Editing a minibinder against a PqqD family protein

The surface covered by the binder is one face of a beta sheet, with its edge strand and neighbouring loops, on a PqqD family protein from Bacillota. It mixes hydrophobic patches with acidic side chains. All structures and binding effects here are inferred by computation, not observed in experiments.

Target sequence: MTIQTINDFKNKFIIINYAFFTDIFTKPIWGDMGEDTASITLTVVNDTWHLHFIRTQSGEPYPLSDTVCNVIDEYEKDLTDEELYEFLAHHNIMKEFEDAVLML

Starting binder, 84 residues: HIKVTKIKEFIRDPERREKARKEIEEIIEEVIKALEEQGLDGEIEGEQQPEEGGARLFVRVKIYDPKTGELLKKLEIRRPVNLQ

Folding the sequences together gives this model.
């Protein structure tokens, strides 16, 4: 996948108002704690890639089916096509991203 | 002082989107009651993400000290739902 392909995919996000969501990683926390999870949501806002990153650690159990986590890092950032390419490559999610968009 | 800022809706099917919205609003109501009982301020956001057979629901809460305005804690509540 190339930076030009990323720019071409932007149009699909715009047309259908698509959001790409994935867990970058999920790691067990040693001891009796739950999981350390990082997730992203990628959208297009004003013709610009918009990344929302959240990292959580499981805290206390909740009595229903809900899971309650502590948010230990969170940010939102606009990305250029090149910055998105580097982000996807860095986290080894380039193929997952490509496959998801091609199945639209 | 408890504020709900936004609910991000990424489910495209209108019927499923509405069911997910109802579920998120129920979680938010529970959070509001808990904050009121503890005398805390908060900002609440919701998010629905589609997944096979349903959705993952997220409610994110910033909890503040009402006297100082200091951010005390950030939480995320996750609920998987079936939206057949």
């Amino acid at each position: 996948m190339t930076i030009q392909t990323i720019n071409d995919f932007k149009n699909k996000f715009i047309i259908i108002n698509y959001a790409f969501f994935t867990d970058i990683f999920t790691k067990p926390i040693w001891g009796d704690m739950g999981e350390d999870t990082a997730s992203i949501t990628l959208t297009v806002v004003n013709d610009t890639w918009h990344l929302h990153f959240i990292r959580t650690q499981s805290g206390e159990p909740y009595p229903l089916s809900d899971t309650v986590c502590n948010v230990i890092d969170e940010y939102e950032k606009d990305l250029t096509d090149e910055e998105l390419y580097e982000f996807l490559a860095h986290h080894n999610i380039m193929k997952e991203f490509e496959d998801a968009v091609l199945m639209l | 002082h408890i504020k709900v800022t936004k609910i991000k809706e990424f489910i495209r099917d209108p019927e499923r989107r509405e069911k997910a919205r109802k579920e998120i609003e129920e979680i938010i109501e529970e959070v509001i009651k808990a904050l009121e009982e503890q005398g805390l301020d908060g900002e609440i956001e919701g998010e629905q993400q589609p997944e096979e057979g349903g959705a993952r629901l997220f409610v994110r809460v910033k909890i503040y000290d009402p006297k100082t305005g200091e951010l005390l804690k950030k939480l995320e509540i996750r609920r998987p739902v079936n939206l057949q």

Each round edits the best design so far, initially the starting binder. Edits always name binder residues.

Round 1 makes Lys62Arg in the binder's fourth strand, where the lysine has no lasting hold on the target. How does binding compare with the best design so far?

Result: It is predicted to be comparable, and the edit is set aside. The arginine forms a salt bridge with target Glu74, while binder Ile77 loses contact with target Asp66. An exposed charge pair may add little, since water already satisfies both partners.

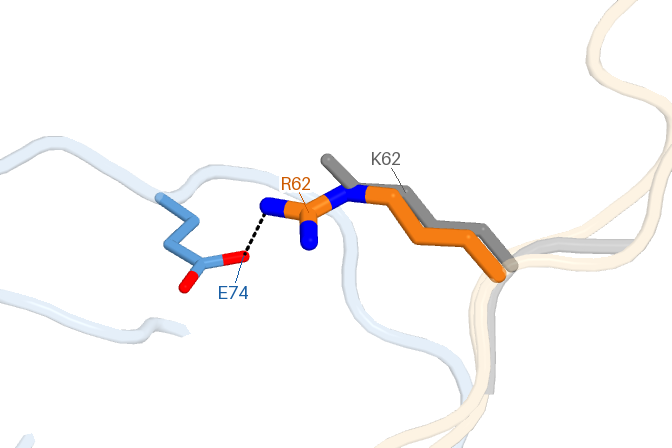
Lys62Arg beside target Glu74, with the old side chain gray, the new one orange and target residues blue. In every panel, a dashed line is a polar contact in that particular model; the discussion ignores those that don't recur across predictions.

Round 2 makes Arg12Asp in a binder loop, where the arginine rests against target Ile16. Where does this variant land?

Result: Below the best design so far in predicted binding. The short aspartate hardly reaches Ile16, and binder Arg56 loses its salt bridge to target Asp23. Swapping positive charge for negative may suit this acidic target poorly.

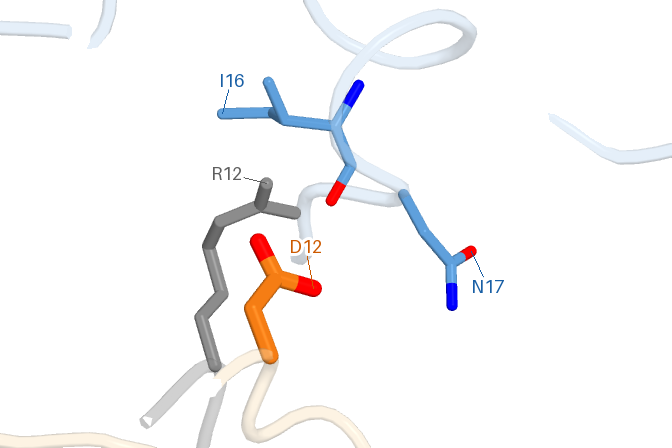
Arg12Asp with target Ile16 and Asn17.

Round 3 makes Phe58Gly + Lys74Arg. Binder Phe58, in the fourth strand, lies against target Phe21. Binder Lys74, in the fifth, meets target Val71 through packing and a backbone hydrogen bond, and forms a salt bridge with target Glu74. Is the variant at least as good as the best design so far?

Result: No, the prediction falls short. Glycine gives up the aromatic contact, and the arginine keeps Val71 but loses the salt bridge, which binder Arg60 takes up. Uncovering Phe21 is a plausible cost, though the edits cannot be separated.

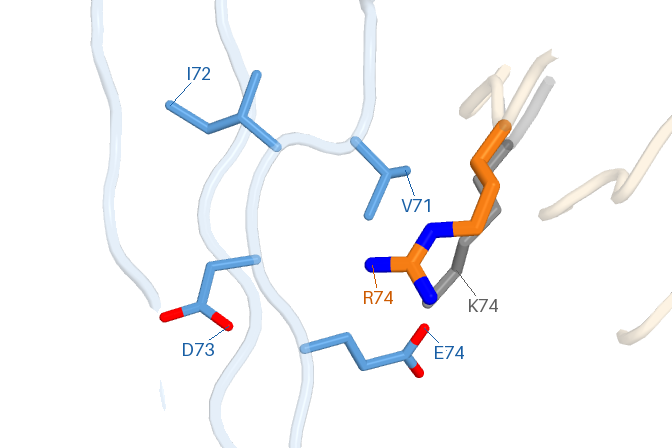
Lys74Arg with target Val71 and Glu74.

Round 4 makes Glu47Phe + Glu76Arg. Binder Glu47, in the third strand, hydrogen bonds to target Thr41. Binder Glu76, in the fifth, touches target Thr56 and pairs backbones with target Cys69. Do the edits hurt or help?

Result: They hurt predicted binding badly, leaving no reliable placement of the binder. Either bulky replacement might disturb the fit between the sheets, but there are no trustworthy contacts to show how.

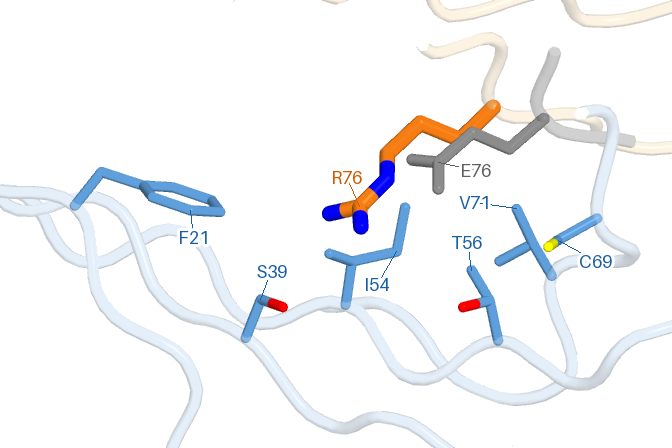
Glu76Arg with target Ile54, Thr56, Cys69 and Val71.

Round 5 makes Lys73Val in the fifth strand, where the lysine only grazes target Asn70. Does this leave binding intact?

Result: Yes, it is predicted to be essentially untouched, and the edit is not kept. Valine also grazes Asn70, and binder Glu47 loses its bond to target Thr41. In this pose, position 73 seems to contribute little.

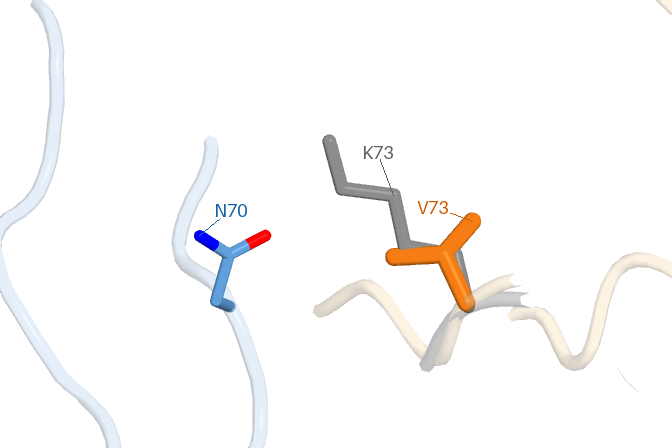
Lys73Val beside target Asn70.

Round 6 makes Phe10Glu + Glu76Asp. Binder Phe10 reaches from a loop onto target Ala19, Thr41 and Thr43, while binder Glu76 meets target Thr56 and Cys69. Does affinity go up or down?

Result: Predicted affinity goes far down, and the binder's position becomes uncertain. Replacing a packed ring with a charge is probably costly, and aspartate generally favors strands poorly, but neither edit is tested alone.

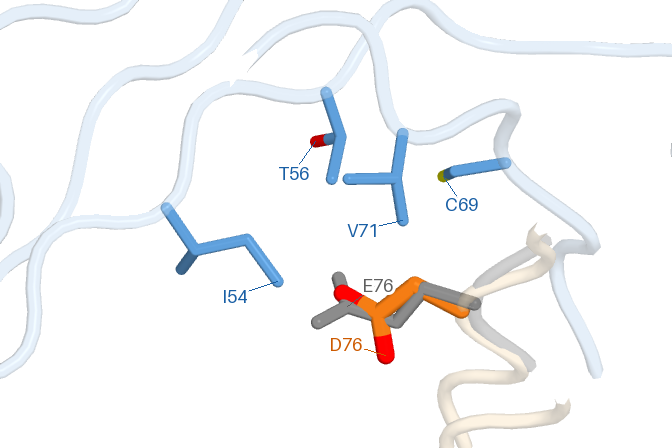
Glu76Asp with target Ile54, Thr56, Cys69 and Val71.

Round 7 makes Ile24Leu + Ile77Lys. Binder Ile24, in the helix, makes no regular target contact, while binder Ile77, in the fifth strand, leans on target Asp66. How does binding compare?

Result: It is predicted to be better, and both edits carry forward. Leu24 stays off the target, while Lys77 hydrogen bonds to target Ser65 and lies along target Val68. Binder Val31 now meets target Leu64, and binder Leu40 and Ile63 meet target Pro63, though binder Arg78 leaves target Thr67 and Cys69. Lysine's greasy stem and polar tip may suit this loop, but Leu24 could contribute indirectly.

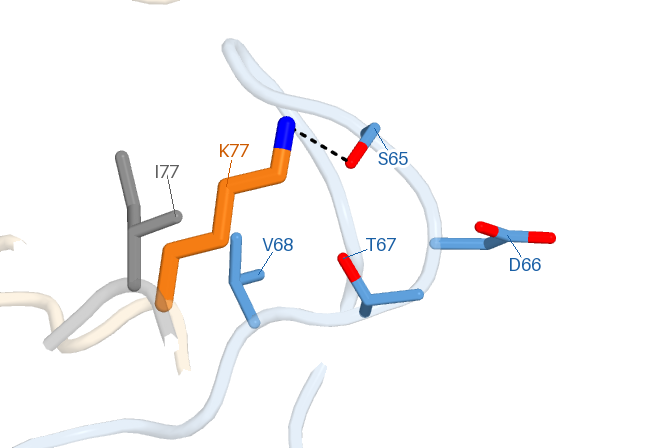
Ile77Lys with target Ser65, Asp66 and Val68.

Round 8 makes Arg12Ser + Leu75Met. Binder Arg12 now only brushes target Ile16, and binder Leu75, in the fifth strand, sits against target Leu64 and Asn70. Where does this variant land?

Result: Above the best design so far in the prediction, so both edits stay. Ser12 remains marginal, while Met75 nestles among target Pro61, Leu64 and Val68. Flexible methionine plausibly fills this hydrophobic hollow better, although the serine may share the credit.

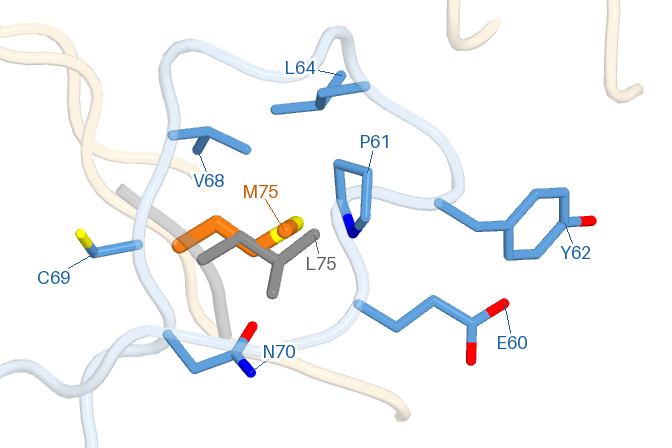
Leu75Met with target Pro61, Leu64, Val68 and Asn70.

Round 9 makes Lys73Ala + Arg79Leu, both in the fifth strand. Binder Lys73 now hydrogen bonds to the backbone of target Glu60 and Tyr62, while binder Arg79 has no persistent partner. Does the variant at least match the best design so far?

Result: No, it is predicted to fall far short. Neither new residue engages the target, and binder Gln38 loses target Tyr62. Lys73 seemed dispensable in round 5 but may since have become an anchor for this loop, though Leu79 could also be responsible.

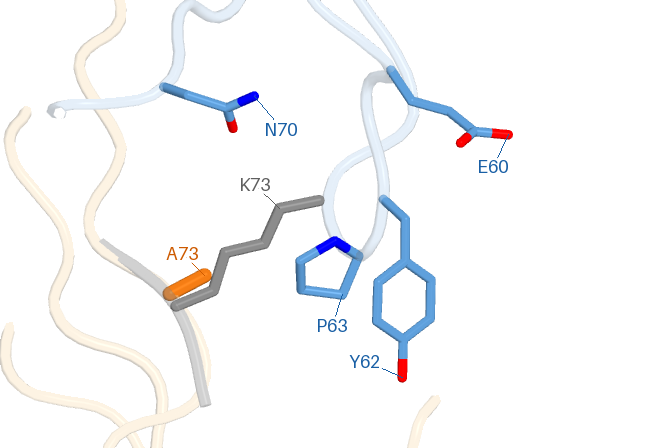
Lys73Ala with target Glu60 and Tyr62.

Round 10 makes Glu9Asp in the second strand, where the glutamate skims target Asn17. Does it hurt or help?

Result: Neither, by the prediction, and Glu9 stays. Aspartate keeps the charge and the faint contact, so the target probably sees little difference.

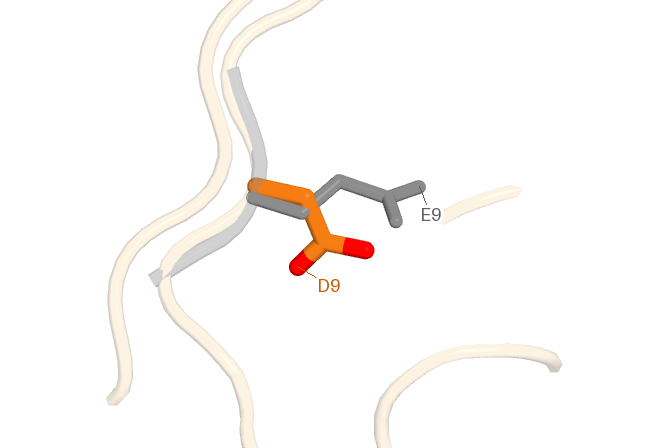
Glu9Asp, with no target residue near enough to be drawn.

Round 11 makes Arg78His in the fifth strand. The arginine lies against target Phe21 and forms a salt bridge with target Asp23. Is binding left intact?

Result: No, predicted binding is impaired. Histidine loses both contacts, and gains elsewhere, such as binder Leu35 meeting target Leu64, do not compensate. Shorter and mostly uncharged, it probably cannot serve both the ring and the acid.

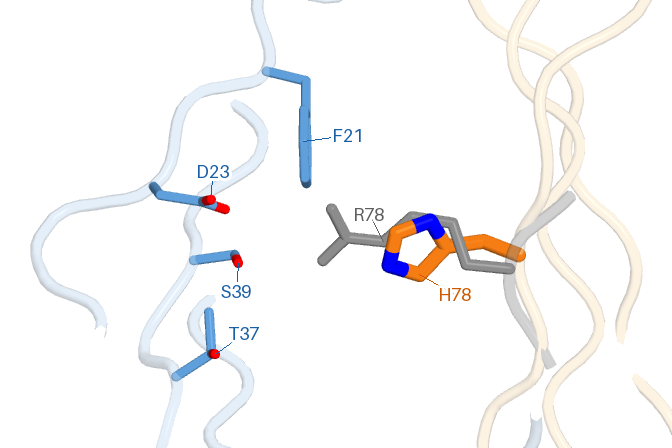
Arg78His with target Phe21 and Asp23.

Round 12 makes Glu76Met. The binder's glutamate touches target Thr56, and its backbone bonds to target Cys69. Which way does affinity move?

Result: Up, in the prediction, and the edit is kept. Met76 preserves the backbone bond and settles against target Ile54. Binder Glu9 gains a backbone hydrogen bond with target Asn17, binder Leu35 meets target Leu64, and binder Arg60 meets target His52. This site likely prefers a nonpolar side chain, consistent with the poor showing of the pairs containing arginine or aspartate here.

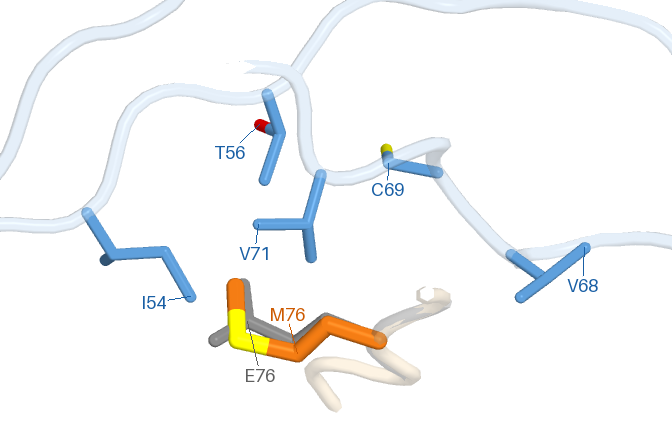
Glu76Met with target Ile54, Thr56 and Cys69.

Round 13 makes Glu9Asp + Glu47Lys. Binder Glu9 has its backbone bond with target Asn17, and binder Glu47 is now scarcely in contact with target Thr41. How does binding compare?

Result: It is predicted to be far worse. Lys47 hydrogen bonds to Thr41, but binder Gln49 loses its own bond there, Asp9 leaves Asn17, and binder Pro50 leaves target Tyr18. New salt bridges from binder Arg56 and Arg60 do not rescue it. Round 10 points suspicion at Lys47, although Glu9 had no Asn17 bond to lose then.

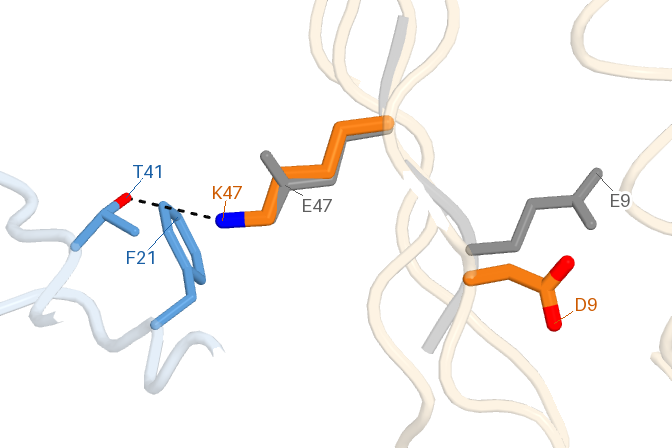
Glu47Lys + Glu9Asp with target Phe21 and Thr41, the old binder laid onto the new pose.

Round 14 makes Leu40Glu + Lys74Arg. Binder Leu40, in a loop, covers target Pro63, and binder Lys74 holds target Val71 and Glu74. Where does this variant land?

Result: Far below the best design so far in predicted binding. Arg74 keeps the lysine's contacts, but Glu40 merely brushes target Tyr62. Binder Gln38, Ile63 and Lys73 also lose contacts with that target loop. A charge in its hydrophobic covering is the likelier cause, though unproven.

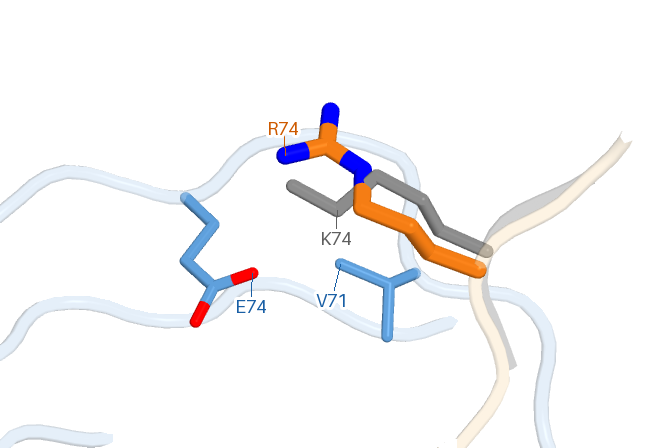
Lys74Arg with target Val71 and Glu74.

Round 15 makes Arg60Leu + Lys73Arg. Binder Arg60, in the fourth strand, rests on target His52, and binder Lys73 bonds to the backbone of target Glu60 and Tyr62. Is the variant at least as good as the best design so far?

Result: No, the prediction puts it far behind. Arg73 retains those bonds and adds one to target Asn70. Leu60 leaves His52 and hardly reaches target Val71 and Glu74, while binder Pro50 loses target Tyr18. Losing Arg60's reach and charge may matter most, but the pair leaves that open.

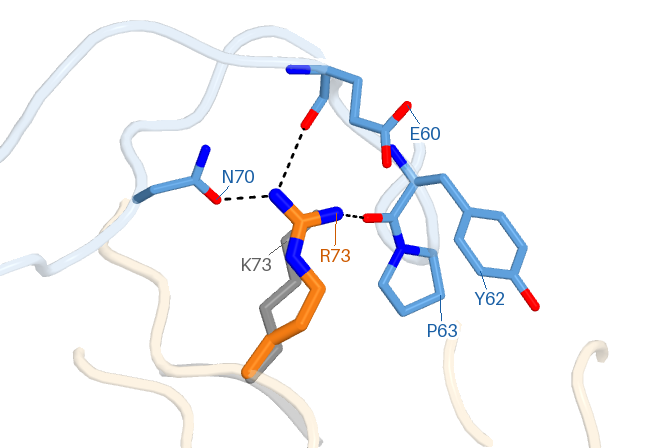
Lys73Arg with target Glu60, Tyr62 and Asn70.

Round 16 makes Gln38Leu + Arg56Val. Binder Gln38, in the helix, lies against target Tyr62 and Pro63, and binder Arg56, in the fourth strand, against target Phe21. Do the edits hurt or help?

Result: They are predicted to hurt greatly. Leu38 keeps both partners, but Val56 loses Phe21, and binder Glu9 and Ala34 also lose contacts. Valine is probably too short to cover the ring, though Leu38 is not cleared.

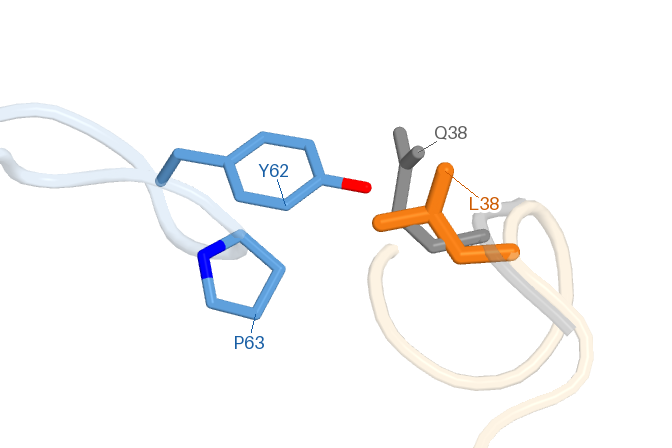
Gln38Leu with target Tyr62 and Pro63.

Round 17 makes Lys74Glu, replacing the binder lysine that pairs backbones with target Val71 and forms a salt bridge with target Glu74. Does this leave binding intact?

Result: No, predicted binding is severely impaired. The binder's new glutamate sits near the target's Glu74, and both the salt bridge and the Val71 contacts vanish. Repulsion likely loosens the strand pairing, and a replacement bridge from binder Arg60 is not enough.

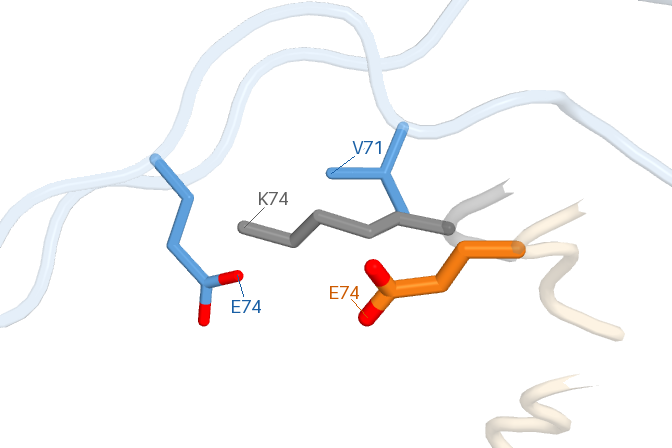
Binder Lys74Glu with target Val71 and Glu74.

Round 18 makes Leu40Arg + Glu47Gln. Binder Leu40 covers target Pro63, while binder Glu47 only grazes target Thr41. Does affinity rise or fall?

Result: Predicted affinity falls sharply. Gln47 gains a hydrogen bond to Thr41, but Arg40 lets go of Pro63, and binder Glu9 and Phe10 lose target Asn17. With round 14, this suggests that position 40 wants a hydrophobic residue. However, every pair altering Glu47 also fares badly, which its faint contact does not explain.

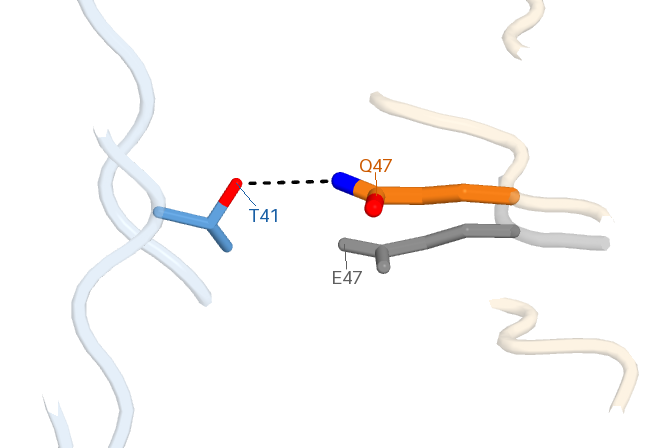
Glu47Gln beside target Thr41.

The best design overall comes from round 12 and carries Arg12Ser + Ile24Leu + Leu75Met + Glu76Met + Ile77Lys. It is predicted to bind far better than the start, with a confidently modelled interface.

Final binder: HIKVTKIKEFISDPERREKARKELEEIIEEVIKALEEQGLDGEIEGEQQPEEGGARLFVRVKIYDPKTGELLKKMMKRRPVNLQ

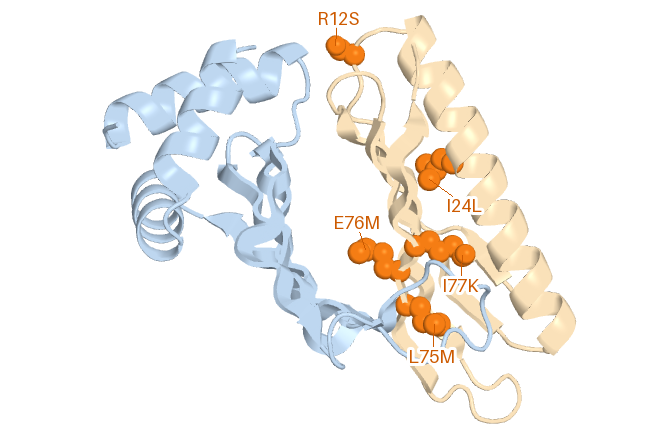
The final complex, with the target pale blue, the binder pale orange and side chains that differ from the start as orange spheres.

The predictions favor a binder whose fifth strand pairs backbones with target Cys69 and Val71. Along it, single edits support a positive residue at 74 facing target Glu74, methionine at 76 against target Ile54, and arginine at 78 spanning target Phe21 and Asp23.

Paired edits give less certain support to Lys73, Met75 and Lys77, which grip the target from Glu60 to Val68, and to hydrophobic Leu40 on target Pro63. They also favor keeping binder Phe10 on target Ala19 and Thr43, Arg56 and Phe58 on target Phe21, and Arg60 on target His52.

The predictions argue against acids at binder positions 12 and 74 and, more tentatively, against charges at 10, 40 and 76, small residues at 56 and 58, and replacing Glu47. They favor preserving close packing and strand pairing over adding isolated salt bridges or hydrogen bonds.